# Substitutions in a nanobody modelled against a bacterial helix-turn-helix protein

A tyrosine on one of the target's helices was the most distinctive residue of the binding site, with side chains from both the framework and the third complementarity-determining region (CDR3) of the starting nanobody gathered around its ring. The target was a bacterial helix-turn-helix domain-containing protein, possibly a single domain of it. All structures, and all judgements of whether binding rose, fell or held, came from computation rather than measurement.

Target sequence: MATPRFLTLTDVAEVLNVSLSQVKALVRSGDLLGVKLGGRGVWRVEDSELEAYIQRMYAQTRESIRQGATDLD

Starting nanobody: QVQLVESGGGLVQAGGSLRLSCAASGRTSIVQLMGWFRQAQGKEREFVATILLKIDSPYYTNSVKGRFTISRDDATNTVYLQMNSLKPEDTAIYYCAAIRVVPIPGTPGLGLEFYWGQGTQVTVSS

Structure prediction before any mutation:
């Protein structure tokens, strides 16, 4: 049973420890799926989408290592 | 900078339960997620469950949804994985992970920096 939580873009920035500008760029590029909620058109990110984004980043990191990107200084 | 110690693995019959623990120490304030990954013999390490520490938001791979529960105790910097209804295909080394989100210069994308425990074996017999 899913109980979605919706985060503001500022909340996302705090959770990920990145700038608000970075979060806006992720949403604008489509890397992080944002939605507008209610009649006010305020941007939100569902908590499950934030977790899914983390998992996509993990998959990309593993793929890079598999392709021989071994410079880990 | 972050040290992780897993415990709770072992041998259990199919349908049984185990609870894994992971105690974190060091500079734990730099990480945004903690969770569990697993690696079966001859396979790549795969995601099992994570939790976003700031908002206590759990996330699970599909094959464990409804059977596994991730939780945390903030006072002790400990994350748990309660594993119920275990199946032989859950047999693997389970690794605790702490994850720091870092920016990637020149792109809007983000990267991940992982801190791993030594792993704890879970074996589920039929």
């Amino acid at each position: 049973m899913a109980t979605p939580r919706f985060l503001t873009l500022t909340d996302v920035a705090e959770v990920l420890n990145v700038s608000l500008s970075q979060v806006k760029a992720l949403v604008r590029s489509g890397d992080l799926l944002g939605v507008k909620l209610g009649g006010r058109g305020v941007w939100r990110v569902e908590d499950s989408e934030l977790e899914a984004y983390i998992q996509r980043m993990y998959a990309q990191t593993r793929e890079s290592i598999r392709q021989g990107a071994t410079d880990l200084d | 900078q972050v040290q992780l110690v897993e415990s709770g693995g072992g041998l259990v019959q199919a349908g049984g339960s185990l609870r894994l623990s992971c105690a974190a120490s060091g500079r734990t304030s730099i990480v945004q997620l903690m969770g569990w990954f697993r690696q079966a013999q001859g396979k790549e390490r795969e995601f099992v469950a994570t939790i976003l520490l700031k908002i206590d938001s759990p996330y699970y791979t599909n094959s464990v949804k409804g059977r596994f529960t991730i939780s945390r105790d903030d006072a002790t910097n400990t994350v748990y994985l309660q594993m119920n209804s275990l199946k032989p295909e859950d047999t693997a080394i389970y690794y605790c992970a702490a994850i720091r989100v870092v920016p990637i210069p020149g792109t809007p994308g983000l990267g991940l920096e992982f801190y791993w425990g030594q792993g704890t074996q879970v074996t589920v017999s039929s």

Residues are numbered sequentially along each chain, not by an antibody scheme. Every substitution was made in the binder, on the best design so far, called the current lead.

## 1. Leu52Ala and Leu112Arg

This variant combined Leu52Ala in CDR2 with Leu112Arg in CDR3. Leu52 had rested against target Val15, Leu50 and Glu51, and Leu112 against target Met57 and Tyr58. The pair appeared to leave predicted affinity lower and was discarded. No reliable binding arrangement emerged. Shrinking one hydrophobic side chain or giving the other a charge could each have been responsible.

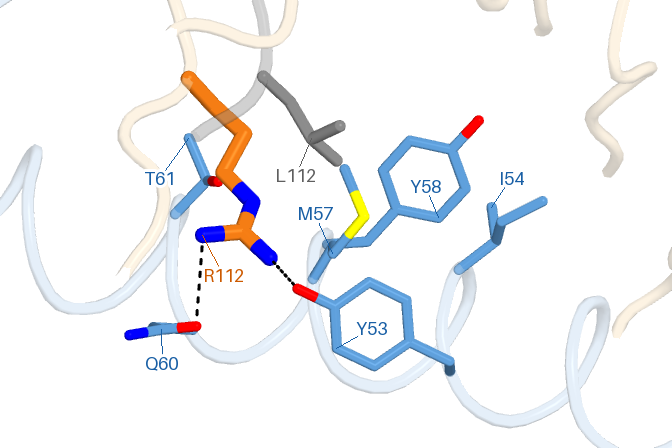
Leu112Arg near target Met57, Tyr58 and Thr61, with the old side chain in gray, the new one in orange and target residues in blue. Only one of the repeated predictions is pictured each time, with dashes for its possible hydrogen bonds; only those that persist from model to model count as bonds in the text.

## 2. Gly109Asp and Leu110Arg

Gly109Asp and Leu110Arg altered neighbouring CDR3 positions. Gly109 had only grazed the target, whereas Leu110 lay among target Val18, Gln22, Leu26, Tyr53 and Met57, its backbone hydrogen-bonded to Tyr53. The prediction was for reduced binding, and neither substitution was kept. The complex could not be modelled with confidence. Arginine seemed poorly suited to such a nonpolar pocket, although this variant could not separate its effect from the aspartate's.

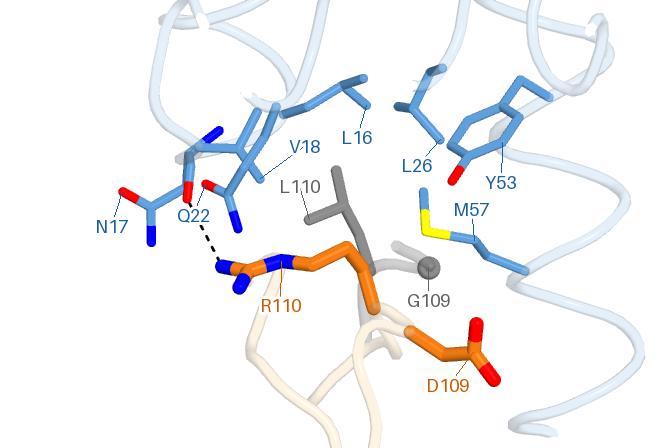
Leu110Arg and Gly109Asp with target Val18, Gln22, Leu26, Tyr53 and Met57.

## 3. Phe114Trp

Phe114Trp enlarged a CDR3 aromatic residue that had leaned on target Tyr58. The variant was predicted to outperform the starting design and became the current lead. Tryptophan retained Tyr58 and reached target Thr61. Binder Phe47 and Ile99 also came into contact with Tyr58, while binder Leu52 lost target Glu51. The broader ring probably helped to enclose the tyrosine more completely.

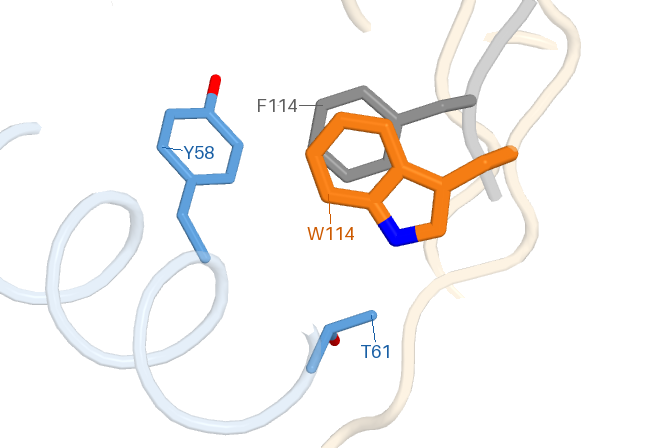
Phe114Trp beside target Tyr58 and Thr61.

## 4. Gln32Lys

Gln32Lys replaced a CDR1 glutamine that had lain against target Leu16 and Asn17. For predicted binding, the substitution was strongly detrimental, and glutamine was retained. The model gave no dependable placement of the binder. A neutral amide may fit against this uncharged patch where lysine would pay to shed water from its charge.

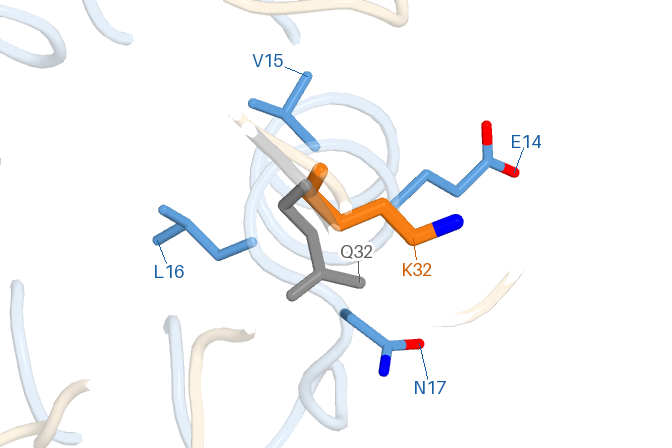
Gln32Lys near target Glu14, Val15, Leu16 and Asn17.

## 5. Tyr59Leu

Tyr59Leu removed a CDR2 ring that had touched target Glu51 and Gln55. With leucine in place, modelled binding was stronger, and this variant became the current lead. Leucine kept Glu51 but exchanged Gln55 for target Ile54. The compact, branched side chain presumably fitted the hydrophobic part of this helix better.

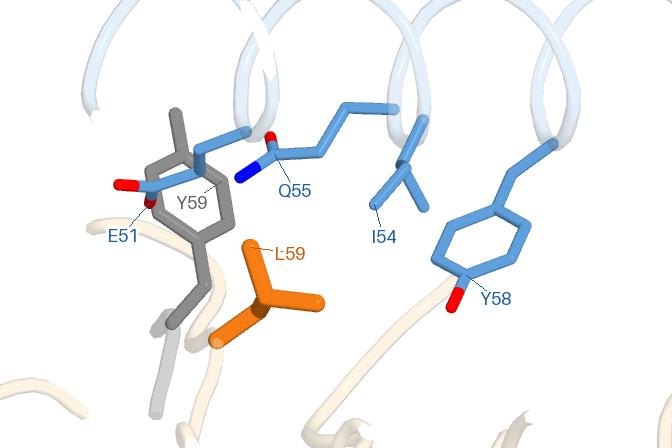
Tyr59Leu with target Glu51, Ile54, Gln55 and Tyr58.

## 6. Leu112Glu

Leu112Glu put an acid in place of the CDR3 leucine that covered target Met57 and Tyr58. This appeared to leave predicted affinity far lower, and it was rejected. No convincing complex was obtained. Since the earlier variant carrying arginine here had also lost ground, albeit with a second substitution, the position probably needed a nonpolar side chain.

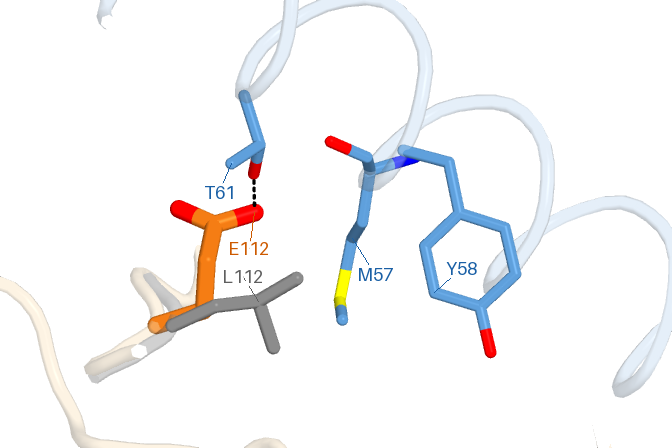
Leu112Glu near target Met57, Tyr58 and Thr61.

## 7. Thr28Ile

Thr28Ile changed a CDR1 residue that had no persistent contact with the target. The prediction was for essentially unchanged binding, so the current lead stood. Isoleucine likewise stayed clear of the target, and its added hydrophobic surface apparently had nothing to meet.

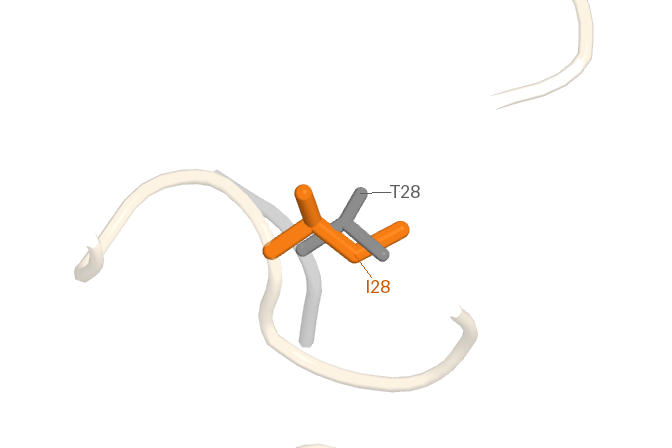
Thr28Ile, with no target residue near enough to be drawn.

## 8. Leu33Tyr

Leu33Tyr introduced a phenol ring where a CDR1 leucine had met target Ile54. The variant was predicted to underperform the current lead by a wide margin and was dropped. Its position on the target was unresolved. The longer, rigid side chain may have crowded a snug aliphatic contact or buried its hydroxyl without a partner.

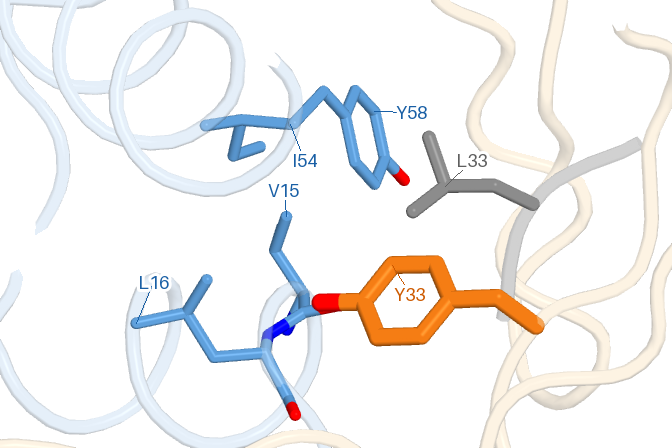
Leu33Tyr with target Val15, Leu16, Ile54 and Tyr58.

## 9. Leu59Phe and Thr107Ile

Leu59Phe in CDR2 was paired with Thr107Ile in CDR3. Leu59 had contacted target Glu51 and Ile54, while Thr107 only brushed target Gln22. For predicted binding, the combination was detrimental, and it was not adopted. Phenylalanine kept the leucine's partners, and isoleucine made no lasting contact. These small differences neither explained the decline nor assigned it to one substitution.

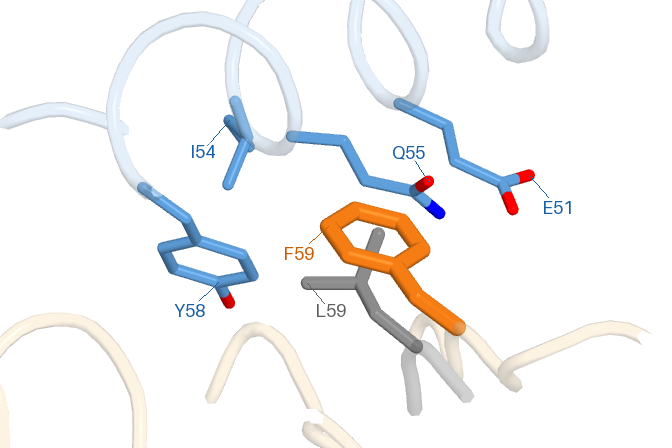
Leu59Phe with target Glu51, Ile54, Gln55 and Tyr58.

## 10. Ile55Asp

Ile55Asp replaced a CDR2 isoleucine that, in the current lead, sat against target Val15. With aspartate in place, modelled binding was much weaker, so isoleucine stayed. The binder adopted a different orientation, in which Asp55 had no stable partner. Exchanging a hydrophobic contact for a carboxylate plausibly destabilised the original arrangement.

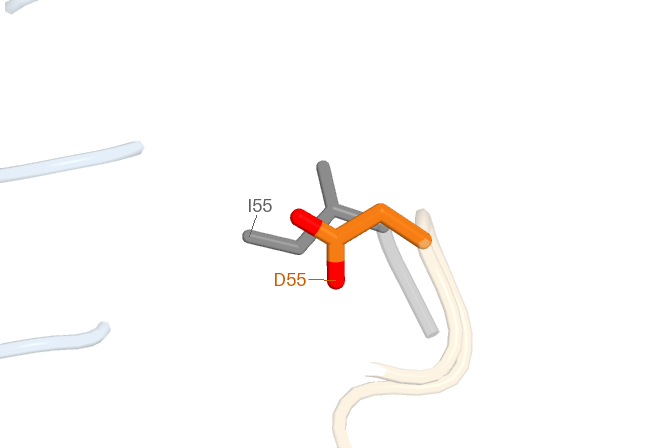
Ile55Asp, with the old binder superposed on the new pose and no target residue near enough to be drawn.

## 11. Leu59Tyr and Glu113Ile

Leu59Tyr restored the original CDR2 residue, alongside Glu113Ile in CDR3. Leu59 had touched target Glu51 and Ile54, and Glu113 had no regular partner on the target. The pair seemed to leave predicted affinity lower and was set aside. Tyrosine held only Glu51, while Ile113 reached target Leu72. Losing Ile54 agreed with the earlier advantage of leucine over tyrosine, though a contribution from Ile113 could not be excluded.

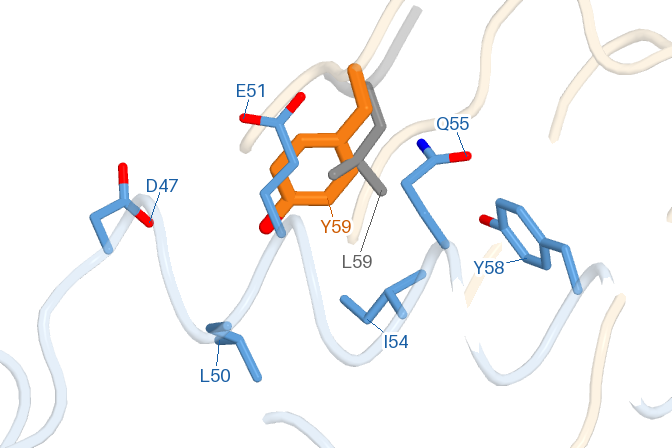
Leu59Tyr with target Glu51, Ile54, Gln55 and Tyr58.

## 12. Pro103His and Glu113Asn

Pro103His and Glu113Asn both fell in CDR3, where Pro103 had made marginal contact with target Gln22 and Glu113 had no consistent partner. The prediction was for little change in binding, and the current lead was kept. Histidine lay against Gln22 and hydrogen-bonded to it, Asn113 remained unengaged, and binder Arg45 and Trp116 gained contact with target Ile65. The new hydrogen bond may simply have replaced one with water; additional contacts did not ensure a predicted gain.

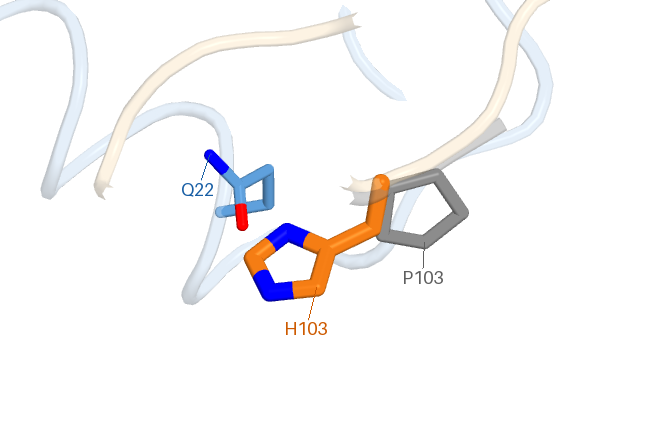
Pro103His beside target Gln22.

## 13. Leu52Tyr and Thr107Val

Leu52Tyr in CDR2 accompanied Thr107Val in CDR3. Leu52 now lay against target Val15 and Ile54, whereas Thr107 skimmed target Gln22. The variant was predicted to fall far short of the current lead and was discarded. No trustworthy complex was modelled. Crowding by tyrosine was a plausible cause, and the earlier alanine variant also fitted a need for leucine's size, but neither variant isolated position 52.

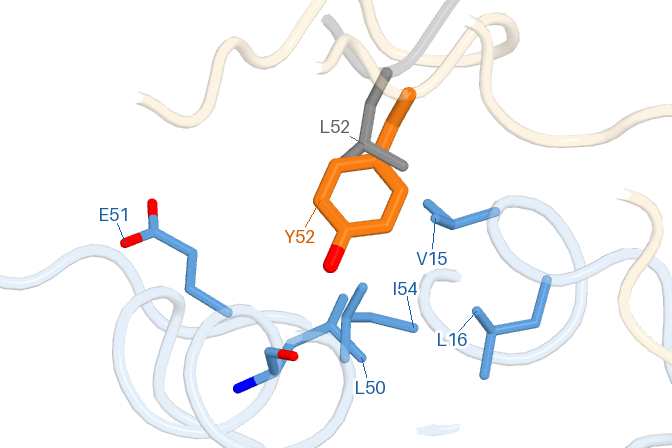
Leu52Tyr among target Val15, Leu16, Leu50, Glu51 and Ile54.

## 14. Lys54His

Lys54His altered a CDR2 lysine that had rested on target Val15. For predicted binding, it was detrimental, and lysine was retained. Histidine still touched Val15, so the contacts offered no clear explanation. Lysine's flexibility, or its positive charge near target Glu14, may have mattered.

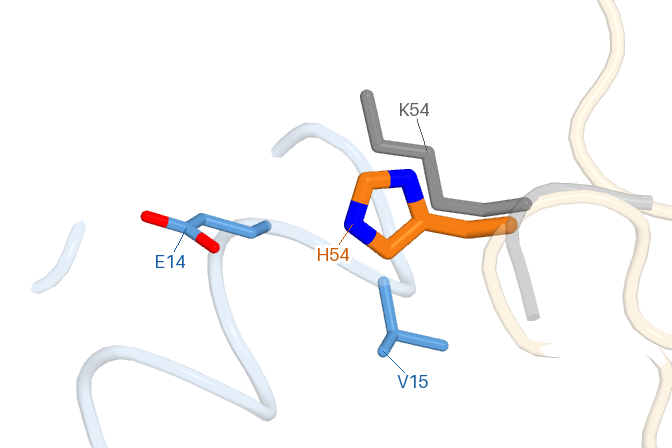
Lys54His near target Glu14 and Val15.

## 15. Ser57Lys and Ile104Arg

Ser57Lys in CDR2 and Ile104Arg in CDR3 added positive charge at positions that had lacked sustained target contact. With both in place, modelled binding was stronger, and the variant became the current lead. Lys57 lay against target Asp47 and formed salt bridges with it and target Glu51. Arg104 remained unengaged, while the backbone of binder Gly109 gained a hydrogen bond to target Asp31. Charge pairing on the acidic patch was the likeliest explanation, although neither substitution was tested alone.

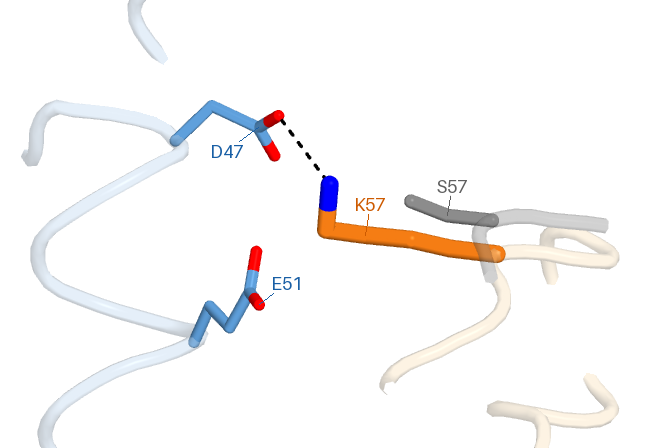
Ser57Lys with target Asp47 and Glu51.

## 16. Ile99Tyr

Ile99Tyr enlarged a CDR3 residue that had been in contact with target Tyr58. It appeared to leave predicted affinity much lower and was rejected. The binder could not be placed reliably. The surroundings of Tyr58 had accommodated a larger ring at binder position 114, but were probably too full for one here.

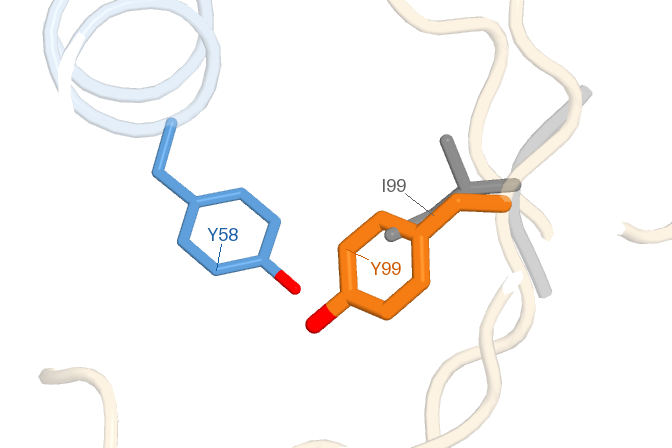
Ile99Tyr beside target Tyr58.

## 17. Pro108Leu

Pro108Leu replaced a CDR3 proline that touched target Ser29 and hydrogen-bonded through its backbone to target Gln22. The prediction was for comparable binding, and proline was kept. The bond to Gln22 survived, but the Ser29 contact disappeared, as did backbone hydrogen bonds from binder Gly109 to target Asp31 and binder Leu110 to target Tyr53. Those interactions evidently contributed little, or their loss was offset in ways the contacts did not reveal.

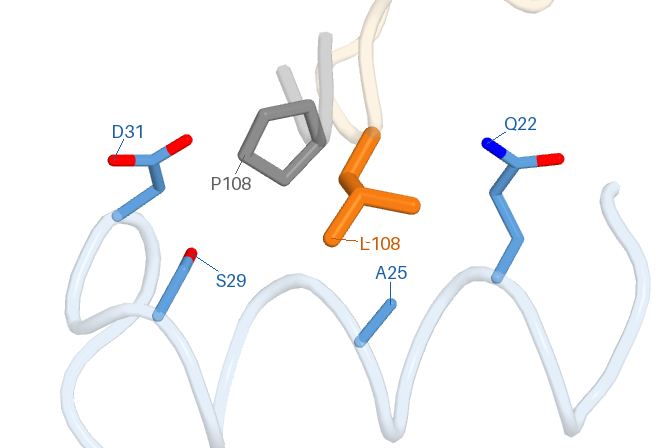
Pro108Leu with target Gln22, Ala25, Ser29 and Asp31.

## 18. Leu59Phe

Leu59Phe was examined alone, replacing the CDR2 leucine that met target Glu51 and Ile54. The variant was predicted to underperform the current lead and was not kept. Phenylalanine preserved those contacts, but binder Lys57 lost its salt bridge to Glu51. That loss could not explain the earlier aromatic variants, which lacked Lys57. A poorer fit of rings than of leucine at this position was consistent with all of them.

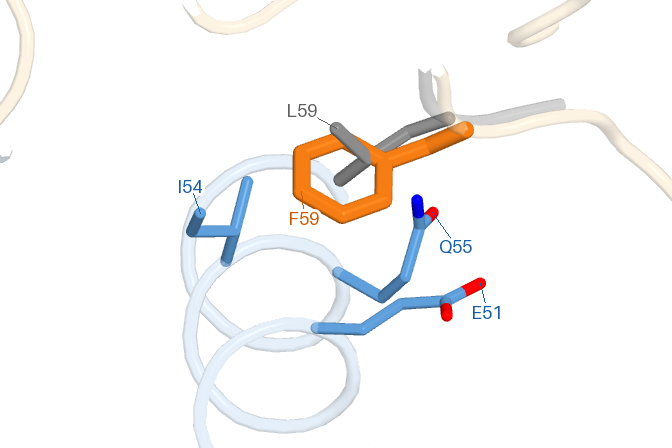
Leu59Phe with target Glu51, Ile54 and Gln55.

## 19. Gly109Asp

Gly109Asp was made alone, at the CDR3 glycine whose backbone hydrogen-bonded to target Asp31. For predicted binding, it was neutral, and the current lead stood. Aspartate hydrogen-bonded to target Tyr53 but pressed against the like-charged Asp31, while binder Pro108 gained contact with target Leu26. Attraction and repulsion may have cancelled. This tolerance pointed to Leu110Arg as the likelier liability in variant 2, although the background had since changed.

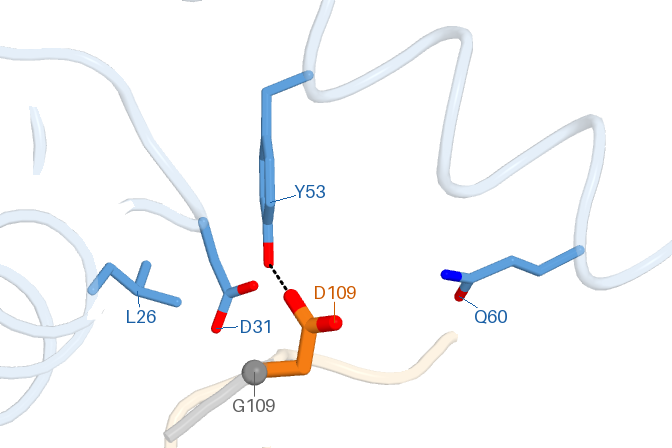
Gly109Asp with target Leu26, Asp31 and Tyr53.

## The best design and the preferences of the target

The best design was variant 15, which carried Ser57Lys, Tyr59Leu, Ile104Arg and Phe114Trp. It was predicted to bind far better than the starting nanobody, with moderate confidence in the modelled interface.

Final nanobody: QVQLVESGGGLVQAGGSLRLSCAASGRTSIVQLMGWFRQAQGKEREFVATILLKIDKPLYTNSVKGRFTISRDDATNTVYLQMNSLKPEDTAIYYCAAIRVVPRPGTPGLGLEWYWGQGTQVTVSS

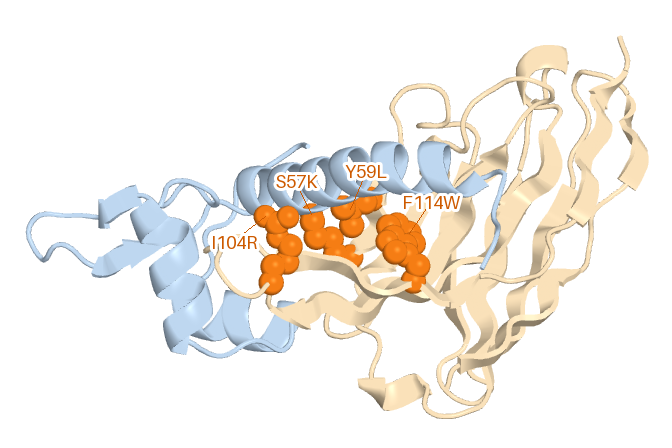
The final complex, with the target in pale blue, the binder in pale orange and side chains that differ from the starting design as orange spheres.

The predictions favoured a closely fitted hydrophobic core. Target Tyr58 was surrounded by binder Phe37, Phe47, Thr50, Ile99, Leu112 and Trp114, with tryptophan preferred to phenylalanine at 114 and hydrogen-bonding to target Thr61. Target Val15 and Ile54 suited the branched aliphatic side chains at binder positions 33, 52, 55 and 59, while binder Leu110 occupied the pocket formed by target Val18, Gln22, Leu26 and Tyr53.

Charge was best placed at the margins, where binder Lys57 met target Asp47 and Glu51, and binder Glu44, never varied, met target Arg62 and Arg66. The models also preferred glutamine to lysine at binder position 32 and lysine to histidine at 54, while tolerating the substitutions tried at 28, 108 and 109. They argued against aromatic rings at binder positions 33, 59, 99 and probably 52, and against charges in the hydrophobic contacts at 55, 112 and probably 110.